The binder covers an exposed strand edge on a DUF1273 domain-containing protein from Eubacteriales, along with the helices and loops around it. This surface offers backbone groups for hydrogen bonding, aromatic and aliphatic side chains for packing, and scattered charges. The binder is a 78-residue minibinder that meets it mainly through its first helix and third strand. All structures and binding changes here are computational predictions, and none has been confirmed by measurement.

Target sequence: MPADMPEGSPAFCDMQQRLRRAVRRKADSGCRHFLSGMSRGFDLWAAEAVLELAREGCPIDLWAAIAFPGMQKYWEPEWSRRYDAVLDQAARVFALYDRYQPDCYTTRDRFLVEQSSACICFFDGTPGGTAYTVGLARRRGLEIVNLADPQLSLFENETIMRGNVP

Starting binder: SKKKVIPLTIIIKVPGNPTEEEAAEGFWKGLEEALEIVEEIQKEVEEDAWVKVAIFLVNPETGEVLAEITFYFRVRKQ

This is the structural model for those sequences.
Amino acid sequence: MPADMPEGSPAFCDMQQRLRRAVRRKADSGCRHFLSGMSRGFDLWAAEAVLELAREGCPIDLWAAIAFPGMQKYWEPEWSRRYDAVLDQAARVFALYDRYQPDCYTTRDRFLVEQSSACICFFDGTPGGTAYTVGLARRRGLEIVNLADPQLSLFENETIMRGNVP
Amino acid sequence: SKKKVIPLTIIIKVPGNPTEEEAAEGFWKGLEEALEIVEEIQKEVEEDAWVKVAIFLVNPETGEVLAEITFYFRVRKQ
């Protein structure tokens, strides 16, 4: 999670708008189910965006893939409450294990990649779970839309000047 | 009440040396079958539970289990 992009900041709002556009574009191309790993930060921001777009009438739903039930138990109270609210609204909930296991988050991430054709992410190169998942997505040939990419922001600004290519 | 677990096993027949695409298709078929059965369970469940889903990809000529995927699916009394 980038420390210089607190919720409500101009940078966060810009990322949030790009996230909504990316989800809407995938929905327009026929994607109906959006998978989130439900981790704090981008996973939950993306899940919330999907739920919001669904409430606005976009024909999409959220599928949650959690490592095990209760993975939010020791999180900060605000994040735990957001997790619970999002999980309650998810159309489908998958858990990889019934309790913590040593590699449960890696297994959850592999499941997400194997069940997807595209990956919308916010990846700044920092080592960790996001790096692992993006690396898996690249090796599997998934379309990657990285919202941390400055060039992506430029392409979004130019979308109006480019017609839809079949 | 305690968290109930309902077991569900699905066997999908695939070619003996499946390509990555054939294995993925087999898994998708198994997931589709699981979801249909889970929807029926969802209509009848009397308390919150997890359906433990195990999908086996099997070579029909040898009986060999080529792959196994296991996960849990939430069902809720609604």

In the starting model, binder Tyr72 and Arg74 pair backbone to backbone with target Ala95 and Val93, joining the third strand to the target's strand. From the first helix, binder Trp28 rests against target Gln115, while binder Leu35 and Glu39 meet target Arg92. Each variant is made from the best design so far, called the parent, and is judged against it.

If R76V is applied to the binder, predicted binding goes down, so the starting design stays the parent. Binder Arg76, in the loop after the third strand, forms a salt bridge with target Asp88 and hydrogen bonds to its backbone. A valine side chain can do neither. That is a likely cause, although the variant cannot be placed on the target reliably enough to check.

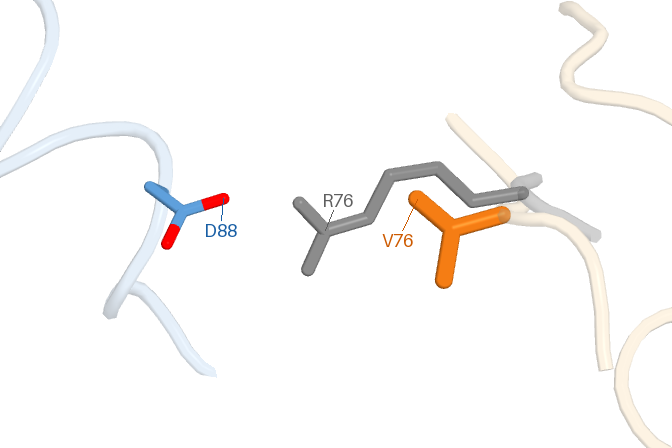
R76V beside target Asp88, with the old side chain in gray, the new one in orange and the target in blue. In every panel, a dashed line is a polar contact in that particular model; the text counts only contacts that most of the models share.

Our calculations indicate that R76H strongly disfavors complex formation, and it is not kept. Histidine is polar, but it is shorter than arginine and mostly uncharged at neutral pH, so it is probably a poor partner for target Asp88. With no dependable model of this complex, the contacts cannot say why it costs more than valine.

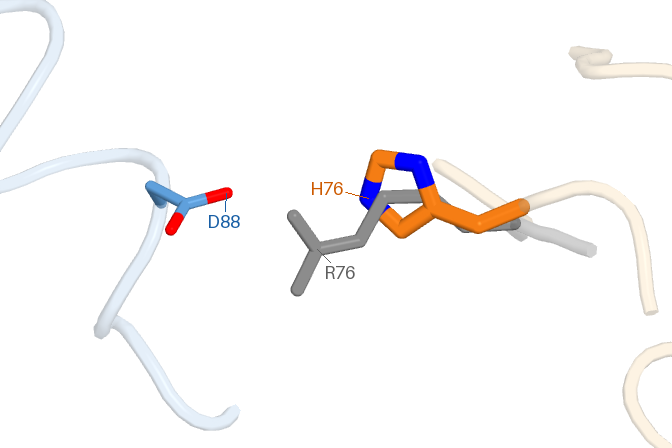
R76H beside target Asp88.

Compared with the parent, F27N, L35Y and R74V together produce much looser predicted binding and are dropped. In the parent's helix, Phe27 has no stable target contact, and Leu35 lies against target Arg92. The side chain of binder Arg74 hydrogen bonds to the backbone of target Leu87 and Ala90, at the end of a helix, which valine cannot do. That loss may contribute, but the variant's placement is uncertain and the three effects cannot be separated.

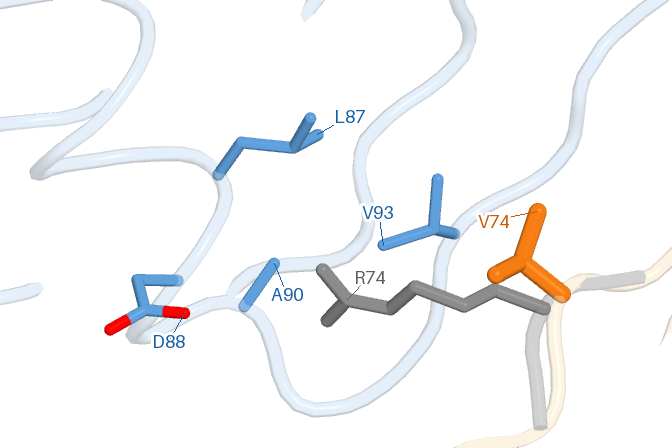
R74V with target Leu87, Asp88, Ala90 and Val93.

A third-strand mutation, Y72V, greatly weakens modelled binding and is set aside. Binder Tyr72 lays its ring against target Ala95, Tyr97 and Asp98. Valine suits a strand and could in principle keep the backbone pairing, yet no convincing bound arrangement emerges. The broad ring therefore seems to supply packing that the pairing alone cannot replace.

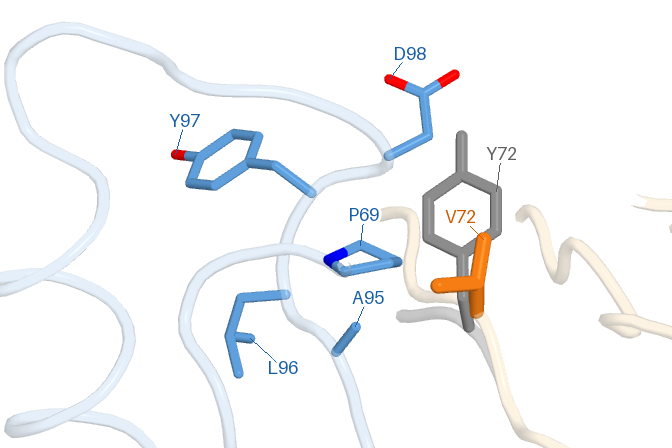
Y72V with target Pro69, Ala95, Leu96, Tyr97 and Asp98.

If W50Q, Y72W and R74L are applied together, computed binding falls sharply, and the parent stands. Binder Trp50, on the second strand, covers target Pro69, Val93 and Ala95, a nonpolar patch less suited to glutamine. Tryptophan keeps binder position 72 aromatic but enlarges it, and leucine at 74 has no side-chain hydrogen bond donor. Any of these could hurt, and the complex is too uncertain to show which does.

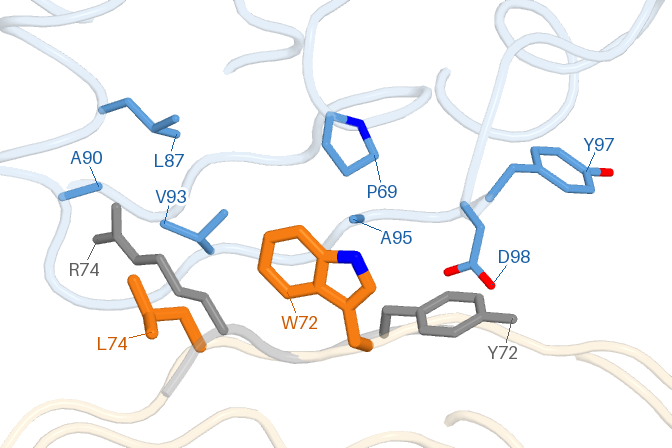
Y72W and R74L with target Pro69, Leu87, Ala90, Val93, Ala95, Tyr97 and Asp98.

The calculations indicate that K2M strongly favors complex formation, and this variant becomes the parent. Lys2, in the binder's N-terminal loop, has no lasting contact with the target, whereas Met2 settles against target Pro69 and Asp98. Those residues also touch binder Trp50 and Tyr72, respectively, so the flexible, nonpolar methionine probably extends an existing patch of packing.

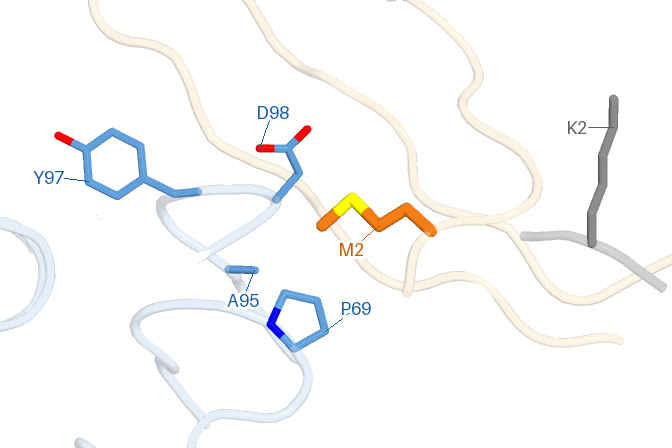
K2M with target Pro69, Ala95, Tyr97 and Asp98, the old binder superimposed on the new pose.

Against this new parent, R76T produces looser predicted binding and is not carried forward. Binder Thr76 makes no persistent target contact, so both the salt bridge and the hydrogen bond to target Asp88 are gone. Taken with the valine and histidine variants, this suggests that the position needs arginine's reach and positive charge.

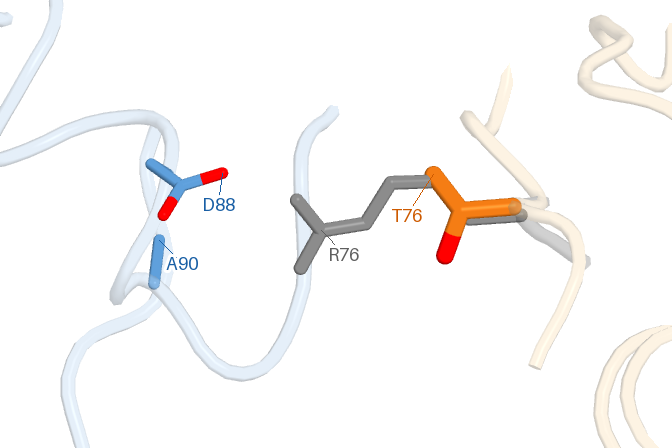
R76T with target Asp88 and Ala90.

On the third strand, F73V greatly strengthens modelled binding and joins K2M in the parent. Binder Val73 touches target Phe94, as the phenylalanine does before it, and binder Leu31 in the helix now reaches that ring as well. The smaller, strand-favoring side chain may leave room for the helix to close onto the target.

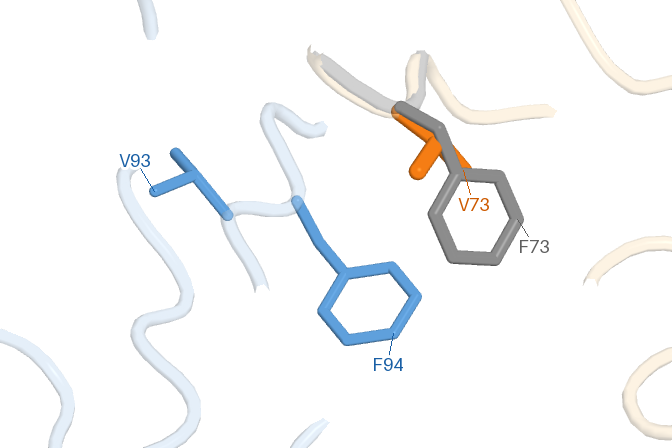
F73V with target Val93 and Phe94.

If M2F, P18L and I69P are applied, binding is predicted to go down, and none is kept. Binder Phe2 does not hold methionine's contacts with target Pro69 and Asp98, while binder loop position 18 has no regular target contact in either form. Proline at binder position 69 gives up isoleucine's packing against target Phe111 and, lacking a backbone NH, may disturb the third strand. Binder Leu31 also loses target Phe94. The decline cannot be assigned to any one mutation.

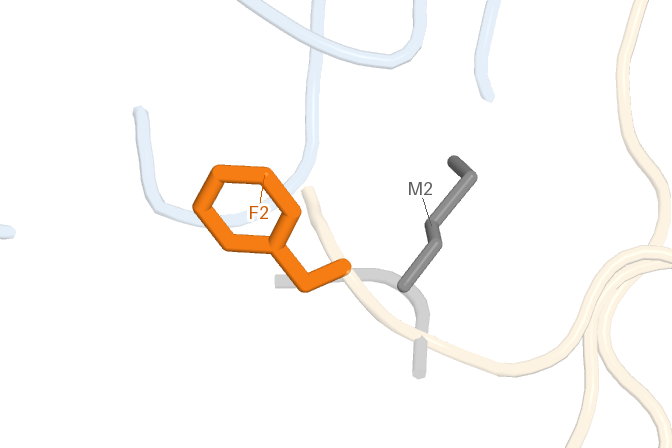
M2F with the old binder superimposed on the new pose and no target residue near enough to draw.

Our calculations indicate that L31T, L35S and T70L together disfavor complex formation, leaving the parent unchanged. Binder Thr31 gains a hydrogen bond to target Gln115 but loses leucine's contact with target Phe94. Binder Ser35 hydrogen bonds to target Arg92 in place of packing against target Trp63, Arg92 and Phe94. Binder position 70 only grazes target Leu96 either way. The new polar bonds plausibly fail to repay the lost cover over the aromatic rings, though no mutation is isolated.

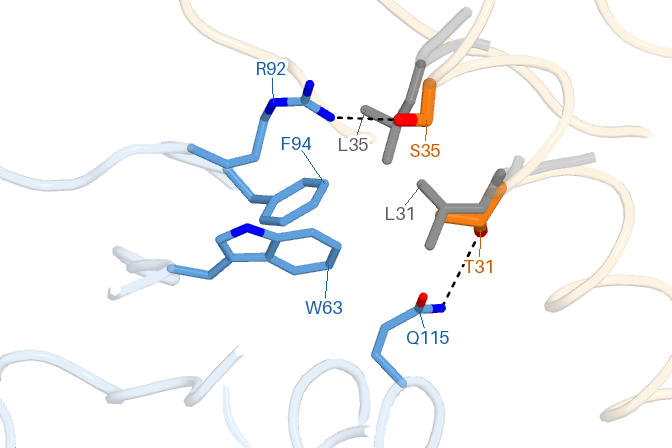
L35S and L31T with target Trp63, Arg92, Phe94 and Gln115.

R74T, compared with the parent, gives looser computed binding and is dropped. Binder Thr74 keeps the backbone pairing and packing with target Val93 but loses the hydrogen bonds to target Leu87 and Ala90. Binder Arg76 takes these over and gives up its salt bridge with target Asp88. Binder Leu31 and Ile69 also lose target Phe94 and Phe111, respectively. It appears that one arginine cannot do the work of both at this helix end.

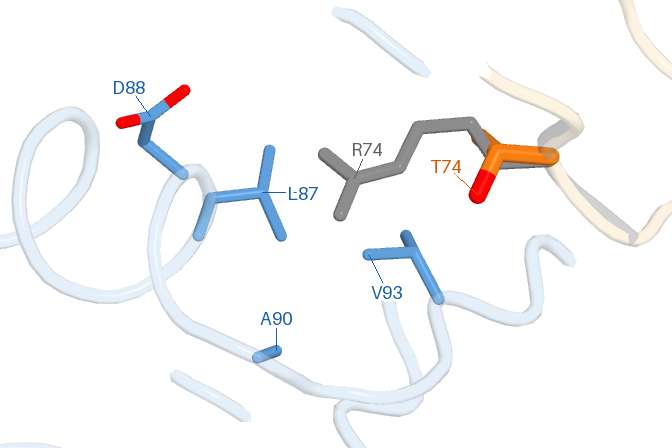
R74T with target Leu87, Asp88, Ala90 and Val93.

A conservative helix mutation, E39D, leaves predicted binding about as it is, and the parent keeps Glu39. Binder Asp39 retains the salt bridge with target Arg92 but no longer packs against it. That packing seems to add little, while the value of the charge itself is untested.

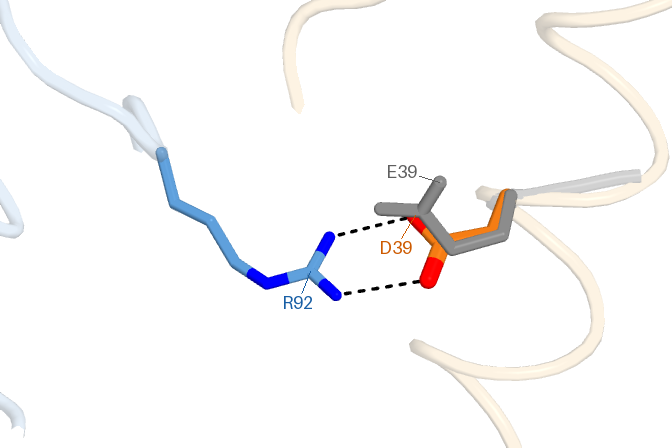
E39D beside target Arg92.

If L8I is applied, modelled binding stays roughly flat, so the parent retains Leu8. Neither isomer at this first-strand position engages the target consistently. Binder Ile69 loses its contact with target Phe111, apparently at little cost.

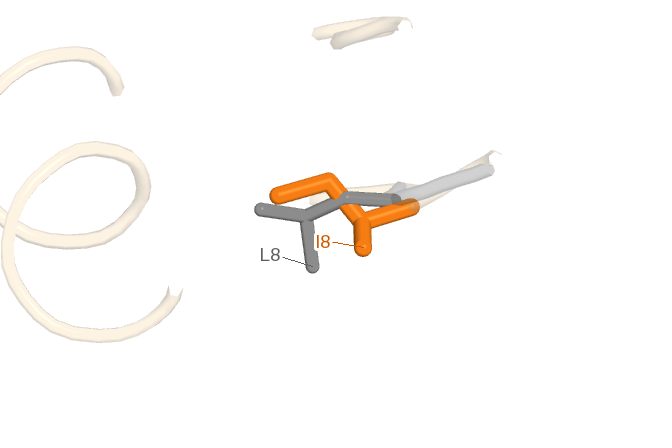
L8I, with no target residue near enough to draw.

The calculations indicate that A24I, W28Q and F71V together favor complex formation, and all three enter the parent. In the binder's helix, Ala24 only brushes target Arg140, whereas the larger Ile24 packs against target Glu114 and Arg140. Binder Trp28, by now in only marginal contact with target Gln115, gives way to a glutamine that hydrogen bonds to the backbone of target Glu114. On the third strand, binder Val71 keeps contact with target Phe94 and Phe111, and the latter ring gains binder Leu31 while losing binder Ile69. A better-seated helix is a reasonable explanation, but the credit belongs to the set.

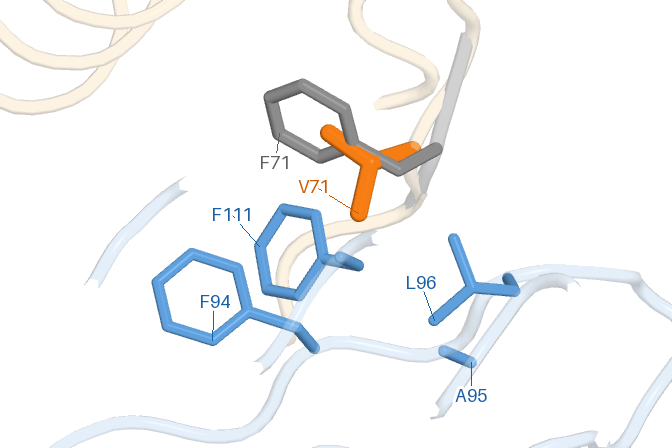
F71V with target Phe94, Ala95, Leu96 and Phe111.

Relative to that parent, L31R produces looser predicted binding and is not kept. Binder Leu31 touches target Phe94, Phe111 and Gln115, of which arginine retains only Gln115. Binder Ile24 and Gln28 also lose their contacts with target Glu114. A charged side chain probably fits poorly against these rings and unsettles the helix, in keeping with threonine's failure to cover target Phe94 from the same position.

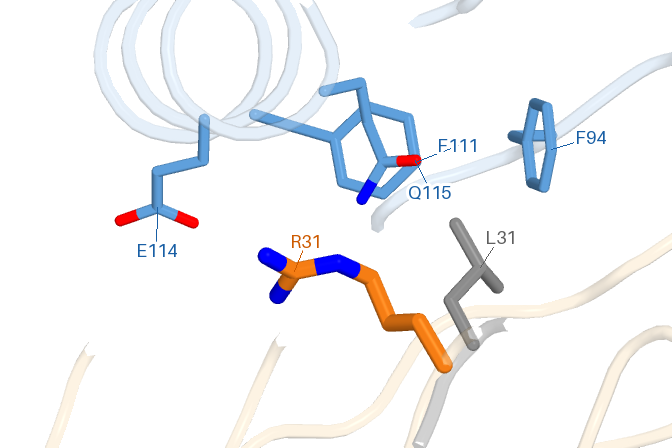
L31R with target Phe94, Phe111, Glu114 and Gln115.

The best design overall carries K2M, A24I, W28Q, F71V and F73V. It is predicted to bind far better than the starting design, and its interface is modelled with confidence.

Final binder: SMKKVIPLTIIIKVPGNPTEEEAIEGFQKGLEEALEIVEEIQKEVEEDAWVKVAIFLVNPETGEVLAEITVYVRVRKQ

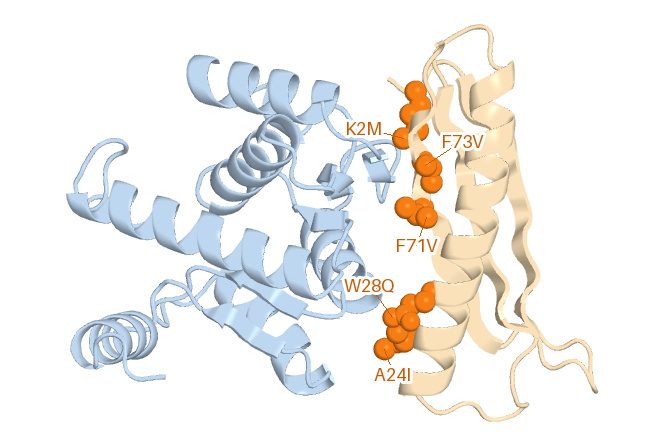
The whole final complex, with the target in pale blue, the binder in pale orange and the side chains that differ from the start as orange spheres.

Against this target, the predictions favor a binder strand paired with target Val93 and Ala95 and secured by side chains at both ends. At one end, they favor arginine at binder positions 74 and 76, reaching the backbone of target Leu87 and Ala90 and the charge of target Asp88. At the other, they favor tyrosine at binder position 72 and methionine at 2, which share the surface around target Pro69, Ala95 and Asp98 with binder Trp50. Over target Phe94 and Phe111, they favor aliphatic binder residues: valine at 73 and leucine at 31, each supported by a single mutation, alongside Val71 and Leu35.

Support for binder Val71, Leu35 and Trp50 comes only from combined mutations, as does that for binder Ile24 and Gln28 near target Glu114. Either acidic residue serves at binder position 39 opposite target Arg92, and the final model's salt bridge from binder Glu21 to target Arg140 is untested. The predictions argue against shortening either arginine, trimming binder Tyr72 to valine, restoring the bulky phenylalanine at binder position 73, or placing polar or charged side chains over the target's aromatic patch.